# Minibinder design against autolytic lysozyme

The target is autolytic lysozyme.

Target sequence: MGIITYSMKKDWNKKVSAHFSVYEFACSDKSDTVLVDSQLIEVLEQIRAHFGAPVHINSGYRTPAYNISIGGSPRSQHCKGTAADIWIKGVDPIRIALYVSSLPYFAKSGGIGYYSRAVLTSGFVHVDVRTTRSRWISKSGTKYISVANLMPTIRQGAKDAMNGASYAVTVLQRHLGVKADGIFGVNTKAKLIEYQKGHGLAADGICGPATWGSF

Starting minibinder: MKKKKKEIKKFFKKFKKFEKKVRKKYGGNPEYIPIISFINYLKRNLLTLANLPASEITKEDLEEFKDLKESVKEMKKELKKLDKELEKEKQ

The predicted pose of the binder on its target:
């Protein structure tokens, strides 16, 4: 599919999909034009279905002029209509980011940025459908760390959630070649330490940004 | 529903005063783009509700209104915490 153009004057309350309307993607500069990529809409509906709760959009389409006025990156995917900054009430943003990273589209493409709750009242995830692959963790609007994969720091005792959003332990286990049962136990720790020694990492049995970035 | 619509419009007017304070304090600084984006989210959704004809307001719209009011309340609390942290960093 591709970019769809809407008019706030004509379409503001028009449904773009089962759970999303045009106004939710509108630029805050009161511009009439709204750009929304159909692949982004599809991804947002998958997120909505998976968590079973409303997906709230902090920022969708931004006109280039508005984006510059707030200090956004000149290359922002928001200016293309391909991005949304989202959150779900009662759901930690890292779980949203991990779910999105598991979708087939995001195996080799798409942007995912995790923005910590420590910076915002709710935190959020940036999701975009760019054709290249980009992942980052941010503490603020201007400070971020590019990473190979969006994963929390995990250690012995971590368990993937029974109700299905978290899978970081399973991903680690697959990278290490151990039983991928989603339970970070003694075998997972031992294999992680072995891996860390073999790759010039601190061999502490803790899978943090340096370890995630080495896979 | 006319009474609920008036309640929504009254709250939106109060919200606009809060919005103005947030934009004055945090606007124009790229560090706070996420705060501004959340204010934009609140404005869009409250404005949409305030513009609905009373005959078109659903139970779901009223639940959203309740959630938006709570979000404004929580944002005020979190911004007070942020302000305290920023004052500590100046010391």
């Amino acid at each position: 599919m591709g970019i769809i153009t809407y008019s706030m004057k004509k379409d503001w309350n028009k449904k773009v999909s089962a759970h999303f309307s045009v106004y939710e993607f509108a630029c805050s500069d009161k511009s009439d034009t709204v750009l929304v990529d159909s692949q982004l809409i599809e991804v947002l509906e998958q997120i909505r279905a998976h968590f079973g709760a409303p997906v709230h959009i902090n920022s969708g389409y931004r006109t280039p002029a508005y984006n510059i006025s707030i200090g956004g990156s000149p290359r922002s995917q928001h200016c293309k209509g391909t991005a949304a900054d989202i959150w779900i009430k009662g759901v930690d943003p890292i779980r949203i980011a991990l779910y999105v990273s598991s979708l087939p589209y995001f195996a080799k493409s798409g942007g995912i940025g995790y923005y910590s709750r420590a910076v915002l009242t709710s935190g959020f995830v940036h999701v975009d459908v760019r054709t290249t692959r980009s992942r980052w963790i941010s503490k603020s609007g201007t400070k971020y760390i590019s990473v190979a994969n969006l994963m929390p720091t995990i250690r012995q005792g971590a368990k993937d959630a029974m109700n299905g959003a978290s899978y970081a332990v399973t991903v680690l286990q697959r990278h290490l070649g151990v039983k991928a049962d989603g339970i970070f136990g003694v075998n997972t720790k031992a294999k992680l330490i072995e891996y860390q020694k073999g790759h010039g990492l601190a061999a502490d049995g803790i899978c943090g940004p340096a370890t995630w970035g080495s896979f | 529903m006319k009474k609920k619509k008036k309640e929504i419009k009254k709250f939106f007017k109060k919200f606009k005063k809060f919005e103005k304070k947030v934009r004055k304090k945090y606007g124009g600084n790229p560090e706070y783009i996420p705060i501004i984006s959340f204010i934009n989210y609140l404005k869009r959704n409250l404005l949409t509700l305030a513009n609905l004809p009373a005959s078109e307001i659903t139970k779901e719209d009223l639940e959203e209104f309740k959630d938006l009011k709570e979000s404004v309340k929580e944002m005020k609390k979190e911004l007070k915490k942020l302000d305290k942290e920023l004052e500590k960093e100046k010391q």

All structures and binding effects described here are computed estimates that experiments would need to confirm.

## I33Y + N40D + L82V

I33Y + N40D + L82V is predicted to strengthen binding. In the binder's second helix, I33 only rests against target I70. Tyrosine keeps that contact, extends the packing to target R62, D85 and F124, and hydrogen bonds to R62 and D85, so both ring and hydroxyl find partners. Binder D40 retains the asparagine's hydrogen bonds to target S28 and Y66, while position 82, in the third helix, makes no steady contact before or after. Tyrosine is the likeliest contributor, though it is not tested alone. This variant becomes the current lead.

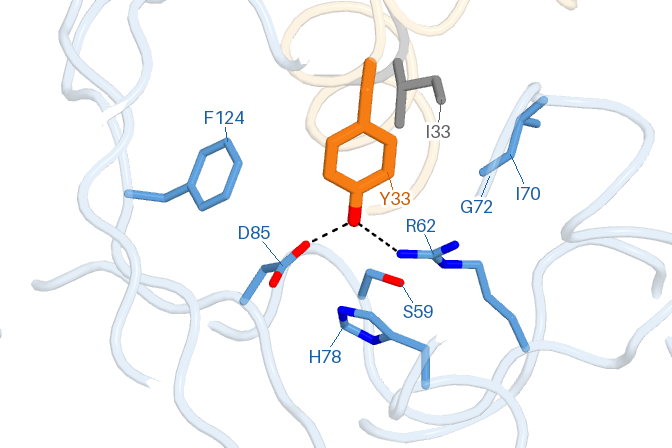
I33Y near target R62, I70, D85 and F124, with the old side chain in gray, the new one in orange and target residues in blue. Throughout, dashed lines are the polar contacts of just the one model drawn; the text counts only contacts that most of the models share.

## R23S + E31A + D40Q

With R23S + E31A + D40Q, predicted affinity is much lower, and the binder cannot be placed reliably on the target. In the current lead, first-helix R23 hydrogen bonds to target Y66, loop residue E31 lies against target S140, and D40 bonds to target S28 and Y66. Disturbing these together may remove too much support, but without a trustworthy pose the cause stays open. The edits are dropped.

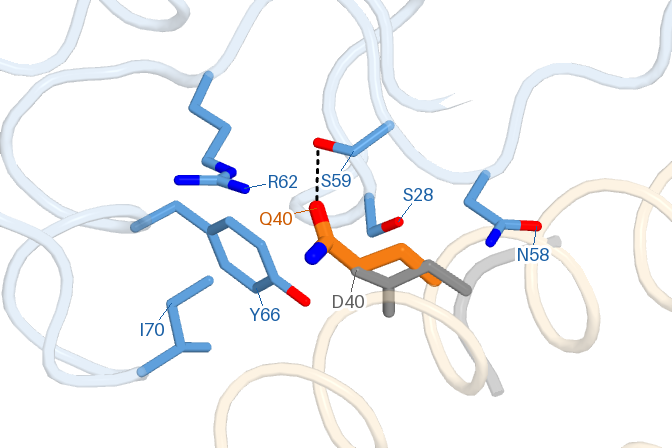
D40Q with target S28, R62 and Y66.

## D40E

D40E alone is predicted to weaken binding. Glutamate keeps the hydrogen bond to target Y66, adds one to S59 and forms a salt bridge with R62, but loses S28. Since the charge is unchanged, the extra length seems to be the problem, and the binder keeps D40.

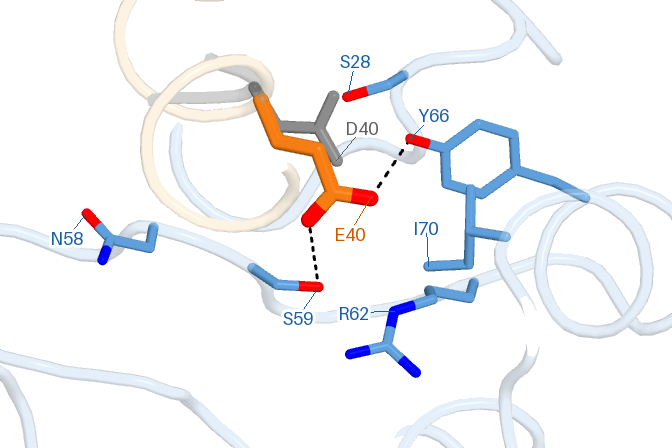
D40E with target S28, S59, R62 and Y66.

## T48F

Predicted affinity is higher with T48F. Toward the end of the binder's second helix, threonine reaches only target Y23, whereas phenylalanine also packs against W12 and N13. A broad ring probably buries more of this aromatic patch than a small polar side chain can. F48 joins the current lead.

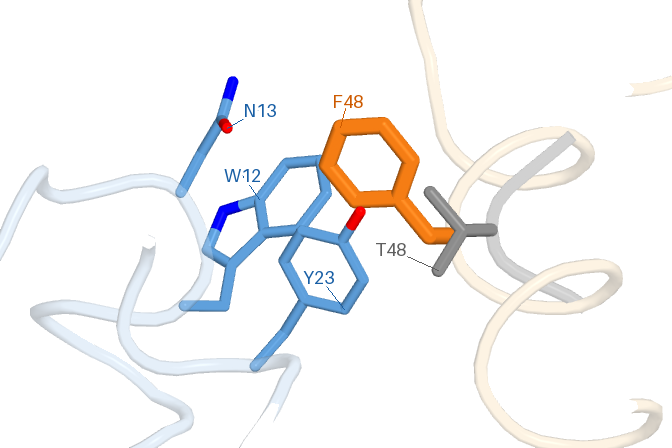
T48F with target W12, N13 and Y23.

## E31W + S37T + F38L + E56D

The combination E31W + S37T + F38L + E56D lowers predicted affinity. Binder W31 settles against target S140 and T37 against target N58, where the old residues made only glancing contact, and loop position 56 stays unengaged. Meanwhile, L38 gives up the phenylalanine's packing on target W87 and merely brushes N58. That loss is a plausible cause, although the edits cannot be separated. None is kept.

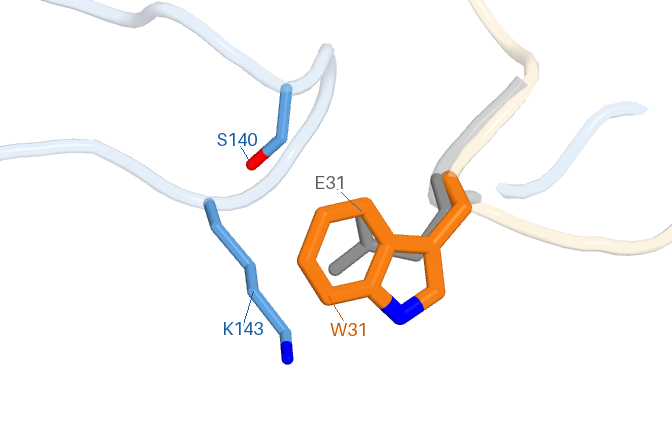
E31W with target S140 and K143.

## P34R

P34R leaves predicted affinity essentially unchanged. Early in the binder's second helix, proline only grazes target G141; arginine packs against Y115 and A118 and hydrogen bonds to S138. The added contacts bring no evident benefit, perhaps because ordering a long, flexible side chain has its own cost. P34 stays.

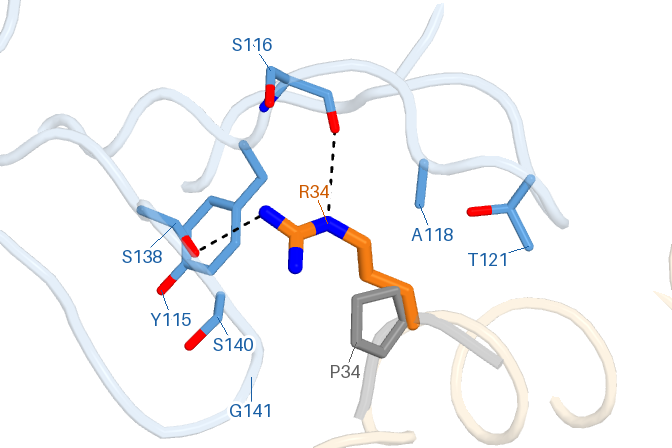
P34R with target Y115, A118, S138 and G141.

## S37R

S37R is predicted to weaken binding greatly. The binder's serine sits lightly against target N58 and D85. Arginine forms a salt bridge with D85 and packs on F124, but brings its positive charge close to target R62. Binder Y33 also loses its hold on D85 and F124, and binder I36 comes away from target I70. The arginine appears to compete for a site that tyrosine already fills well, and it is discarded.

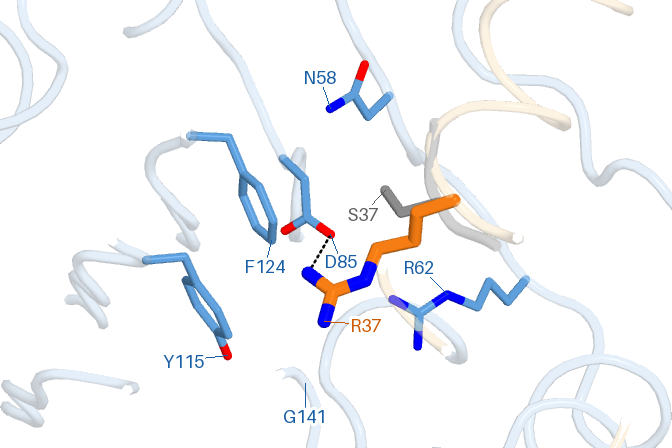
S37R with target N58, R62, D85 and F124.

## R44K + N51R

R44K + N51R raises predicted affinity. Both lie in the binder's second helix. Lysine keeps the arginine's hydrogen bonds to the backbone of target I57 and N58, but sheds the bond to E24 and the packing on Y23 and A26. Binder R51 packs on target W12, as asparagine did, and adds a bond to the backbone of M8. Elsewhere, binder R23 gains a hydrogen bond to target S28, and binder S37 to target N58, so the slimmer lysine may let the helix seat better. Both edits enter the current lead.

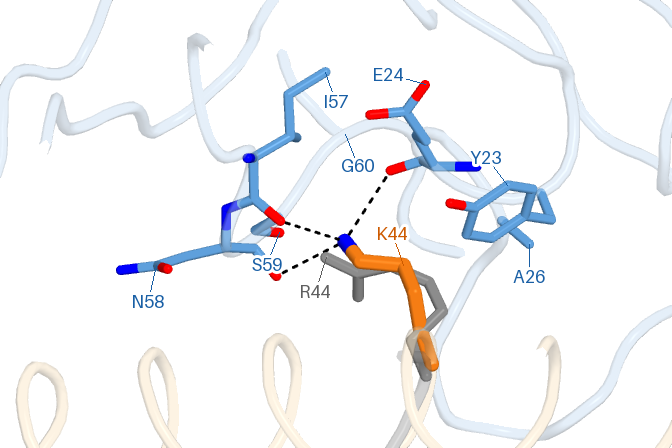
R44K with target Y23, E24, A26, I57 and N58.

## I35A + F38M + F48Y + E78D

Together, I35A + F38M + F48Y + E78D are predicted to strengthen binding. Flexible M38 keeps the phenylalanine's contact with target W87 and also reaches N58, V119, L120 and T121. Binder A35 packs on V119, where isoleucine only skimmed L120. From the third helix, D78 trades packing on L120 for packing on V119 and a hydrogen bond to the L120 backbone. Binder Y48 keeps the same partners as F48.

The shared theme seems to be a closer fit around the target's V119 to T121 loop, though no single edit can be credited. All four are carried forward.

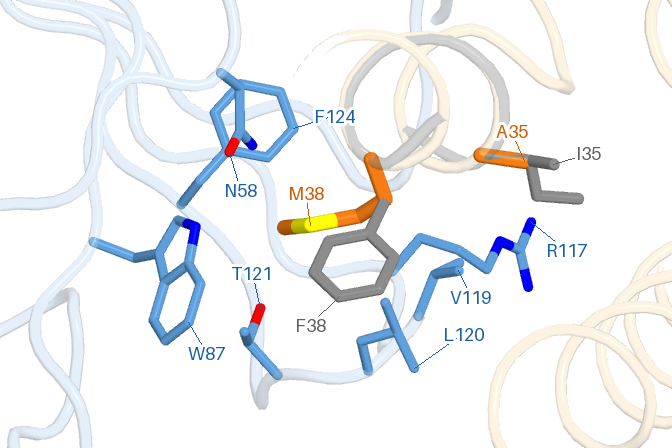
F38M and I35A with target N58, W87, V119, L120 and T121.

## E31R

Predicted affinity is lower with E31R. In the current lead, this binder glutamate hydrogen bonds to target S140 and T142, while arginine makes only marginal contact there. Neighbouring binder P30 also loses its backbone bond and packing with target G141. A carboxylate is a good acceptor for serine and threonine hydroxyls and probably helps hold the two loops together, so E31 is retained.

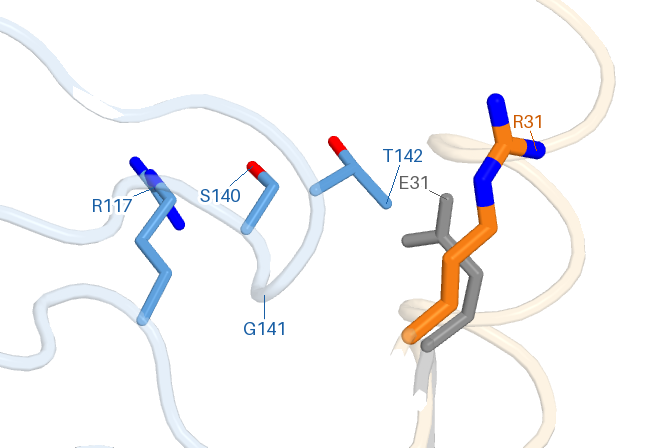
E31R with target S140, G141 and T142.

## R51Y + D67E + E85Y

R51Y + D67E + E85Y lowers predicted affinity sharply. Binder Y51 still packs on target W12 but loses the bond to the M8 backbone. In the third helix, E67 gains a salt bridge with target K89, while Y85 forfeits the glutamate's salt bridge with target R117. Binder P30 and E31 also lose bonds to target G141 and T142. Weaker anchoring at R117 and that loop may outweigh the new charge pair. The current lead stands.

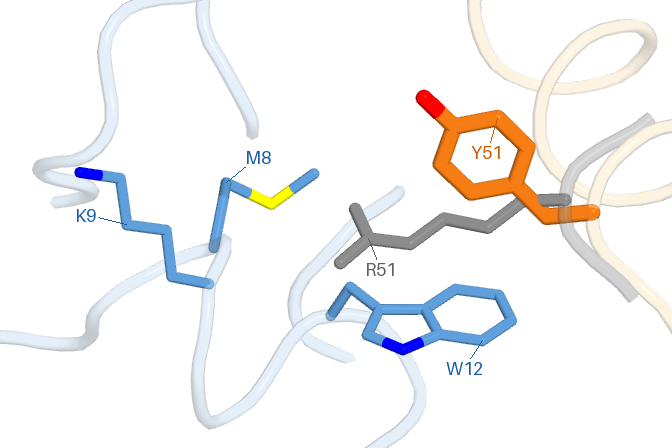
R51Y with target M8, K9 and W12.

## D40K + E74D

D40K + E74D is predicted to weaken binding substantially. Binder K40 loses the aspartate's bonds to target S28 and Y66 and puts a positive charge near target R62. Binder R23 lets go of S28 and Y66 as well. Position 74, in the third helix, loses only a faint contact with target L120, making the charge reversal the likelier cause. Neither edit is kept.

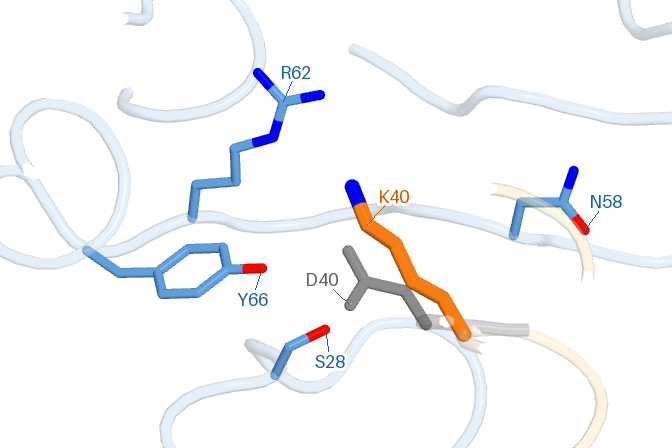
D40K with target S28, R62 and Y66.

## M38Y + N45Y

For M38Y + N45Y, predicted affinity is far lower. Binder Y38 keeps most of methionine's partners and adds packing on target F124 and hydrogen bonds to T121 and the G123 backbone. Position 45 only grazes target Y23 either way. However, binder A35 leaves target V119 and binder P30 leaves target G141. The rigid ring may gain its contacts by displacing its neighbours, though a contribution from Y45 cannot be excluded. Both are set aside.

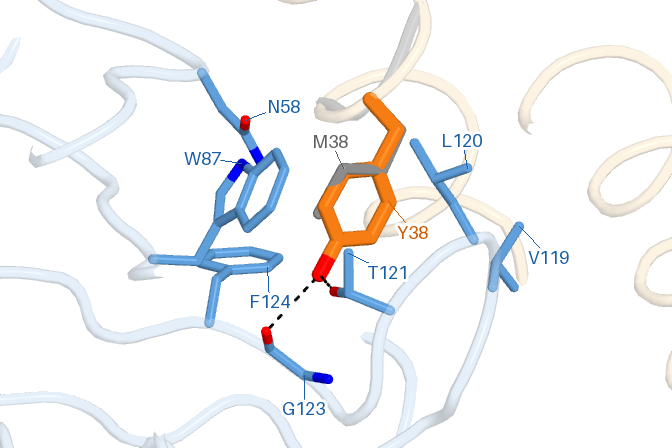
M38Y with target W87, V119, T121, G123 and F124.

## R51N

Restoring the binder's original asparagine with R51N makes no appreciable difference to predicted affinity. Packing on target W12 persists, and the bond to the M8 backbone disappears. That bond therefore seems dispensable, which points to R44K as the more useful half of the earlier pair and to other causes for the drop with R51Y + D67E + E85Y. The current lead keeps R51.

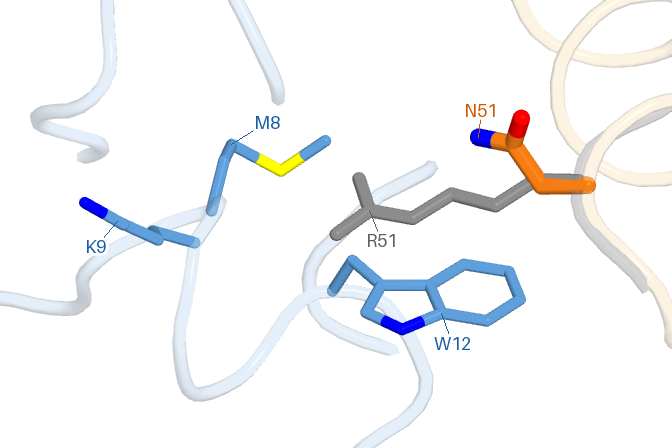
R51N with target M8, K9 and W12.

## V82I + E89W

V82I + E89W is predicted to weaken binding. In the binder's third helix, position 82 shifts from target R117 to V119 and L120. Tryptophan at 89 finds no steady partner, whereas glutamate formed salt bridges with target R117 and K139. Binder P34 also loses R117, and binder P30 loses target G141. This basic patch probably prefers an acidic partner, and the edits are dropped.

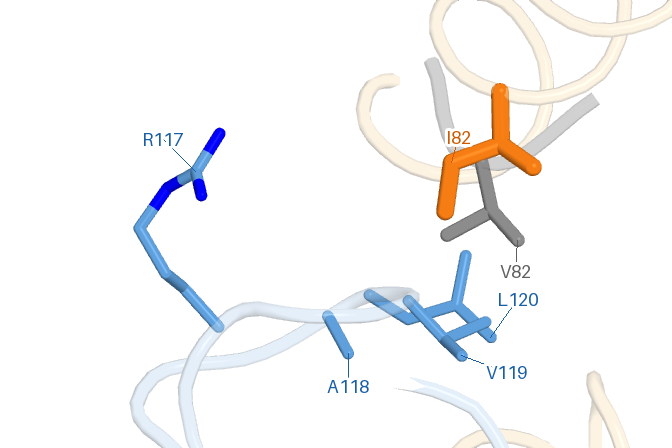
V82I with target R117, V119 and L120.

## D40I + E85Y

Predicted affinity falls steeply with D40I + E85Y. Isoleucine cannot make the aspartate's hydrogen bonds and sits only loosely against target S28 and Y66. Binder Y85 again loses the salt bridge with target R117. Each edit removes a polar anchor, so either or both could be responsible. The current lead is unchanged.

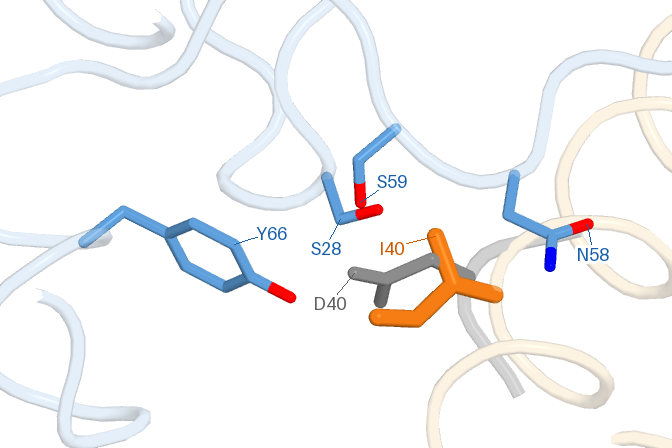
D40I with target S28, N58, S59 and Y66.

## G28Y + Y33F + L86H

G28Y + Y33F + L86H gives lower predicted affinity. In the binder's loop, Y28 packs on target S69 but loses glycine's backbone hydrogen bond to it. Binder F33 still touches target F124 but, lacking a hydroxyl, no longer bonds to R62 and D85. Binder H86 loses leucine's packing on target R117. The result fits a useful role for the Y33 hydroxyl without isolating it, and none of the edits is adopted.

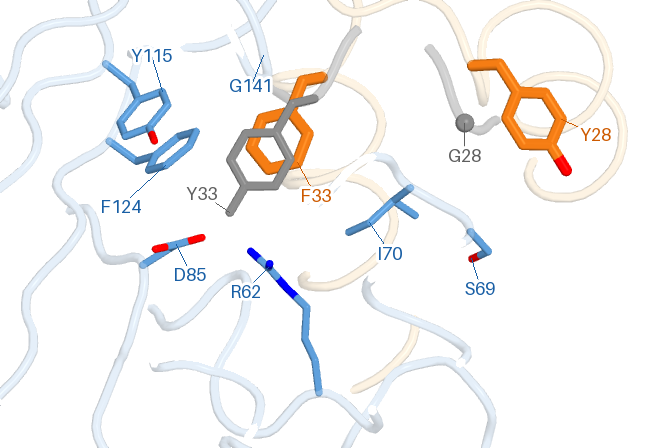
Y33F and G28Y with target R62, S69, D85 and F124.

## The final design

The best design carries I33Y + I35A + F38M + N40D + R44K + T48Y + N51R + E78D + L82V. Its predicted affinity is far higher than that of the starting design, and its interface is modelled with confidence.

Final sequence: MKKKKKEIKKFFKKFKKFEKKVRKKYGGNPEYYPAISMIDYLKKNLLYLARLPASEITKEDLEEFKDLKESVKEMKKDLKKVDKELEKEKQ

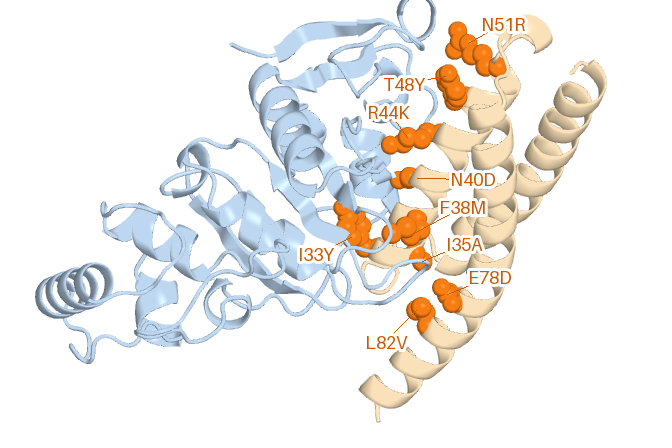
The final complex, with the target in pale blue, the binder in pale orange and side chains that differ from the start as orange spheres.

## What this target wants from a binder

The predictions favor an interface carried by the binder's second helix. Position 40 suits a short hydrogen-bonding side chain, as in aspartate, that reaches target S28 and Y66, with support from binder R23. Position 48 suits an aromatic ring against target W12 and Y23, while 51 accepts arginine or asparagine. With less certainty, because they changed alongside other residues, the models favor tyrosine at 33 for target R62 and D85, alanine at 35 and methionine at 38 beside the V119 loop, and lysine at 44 against the backbone of target I57 and N58.

Around that helix, the predictions favor binder G28, P30 and E31 for holding target S69 and the S140 to T142 loop, D78 for the backbone of target L120, and glutamates at 85 and 89 for target R117 and K139.

They argue against positive charge near target R62 from binder positions 37 or 40, longer or nonpolar side chains at 40, and arginine at 31. A new salt bridge or hydrogen bond is not enough by itself: here, predicted affinity often falls when one arrives at the expense of existing contacts.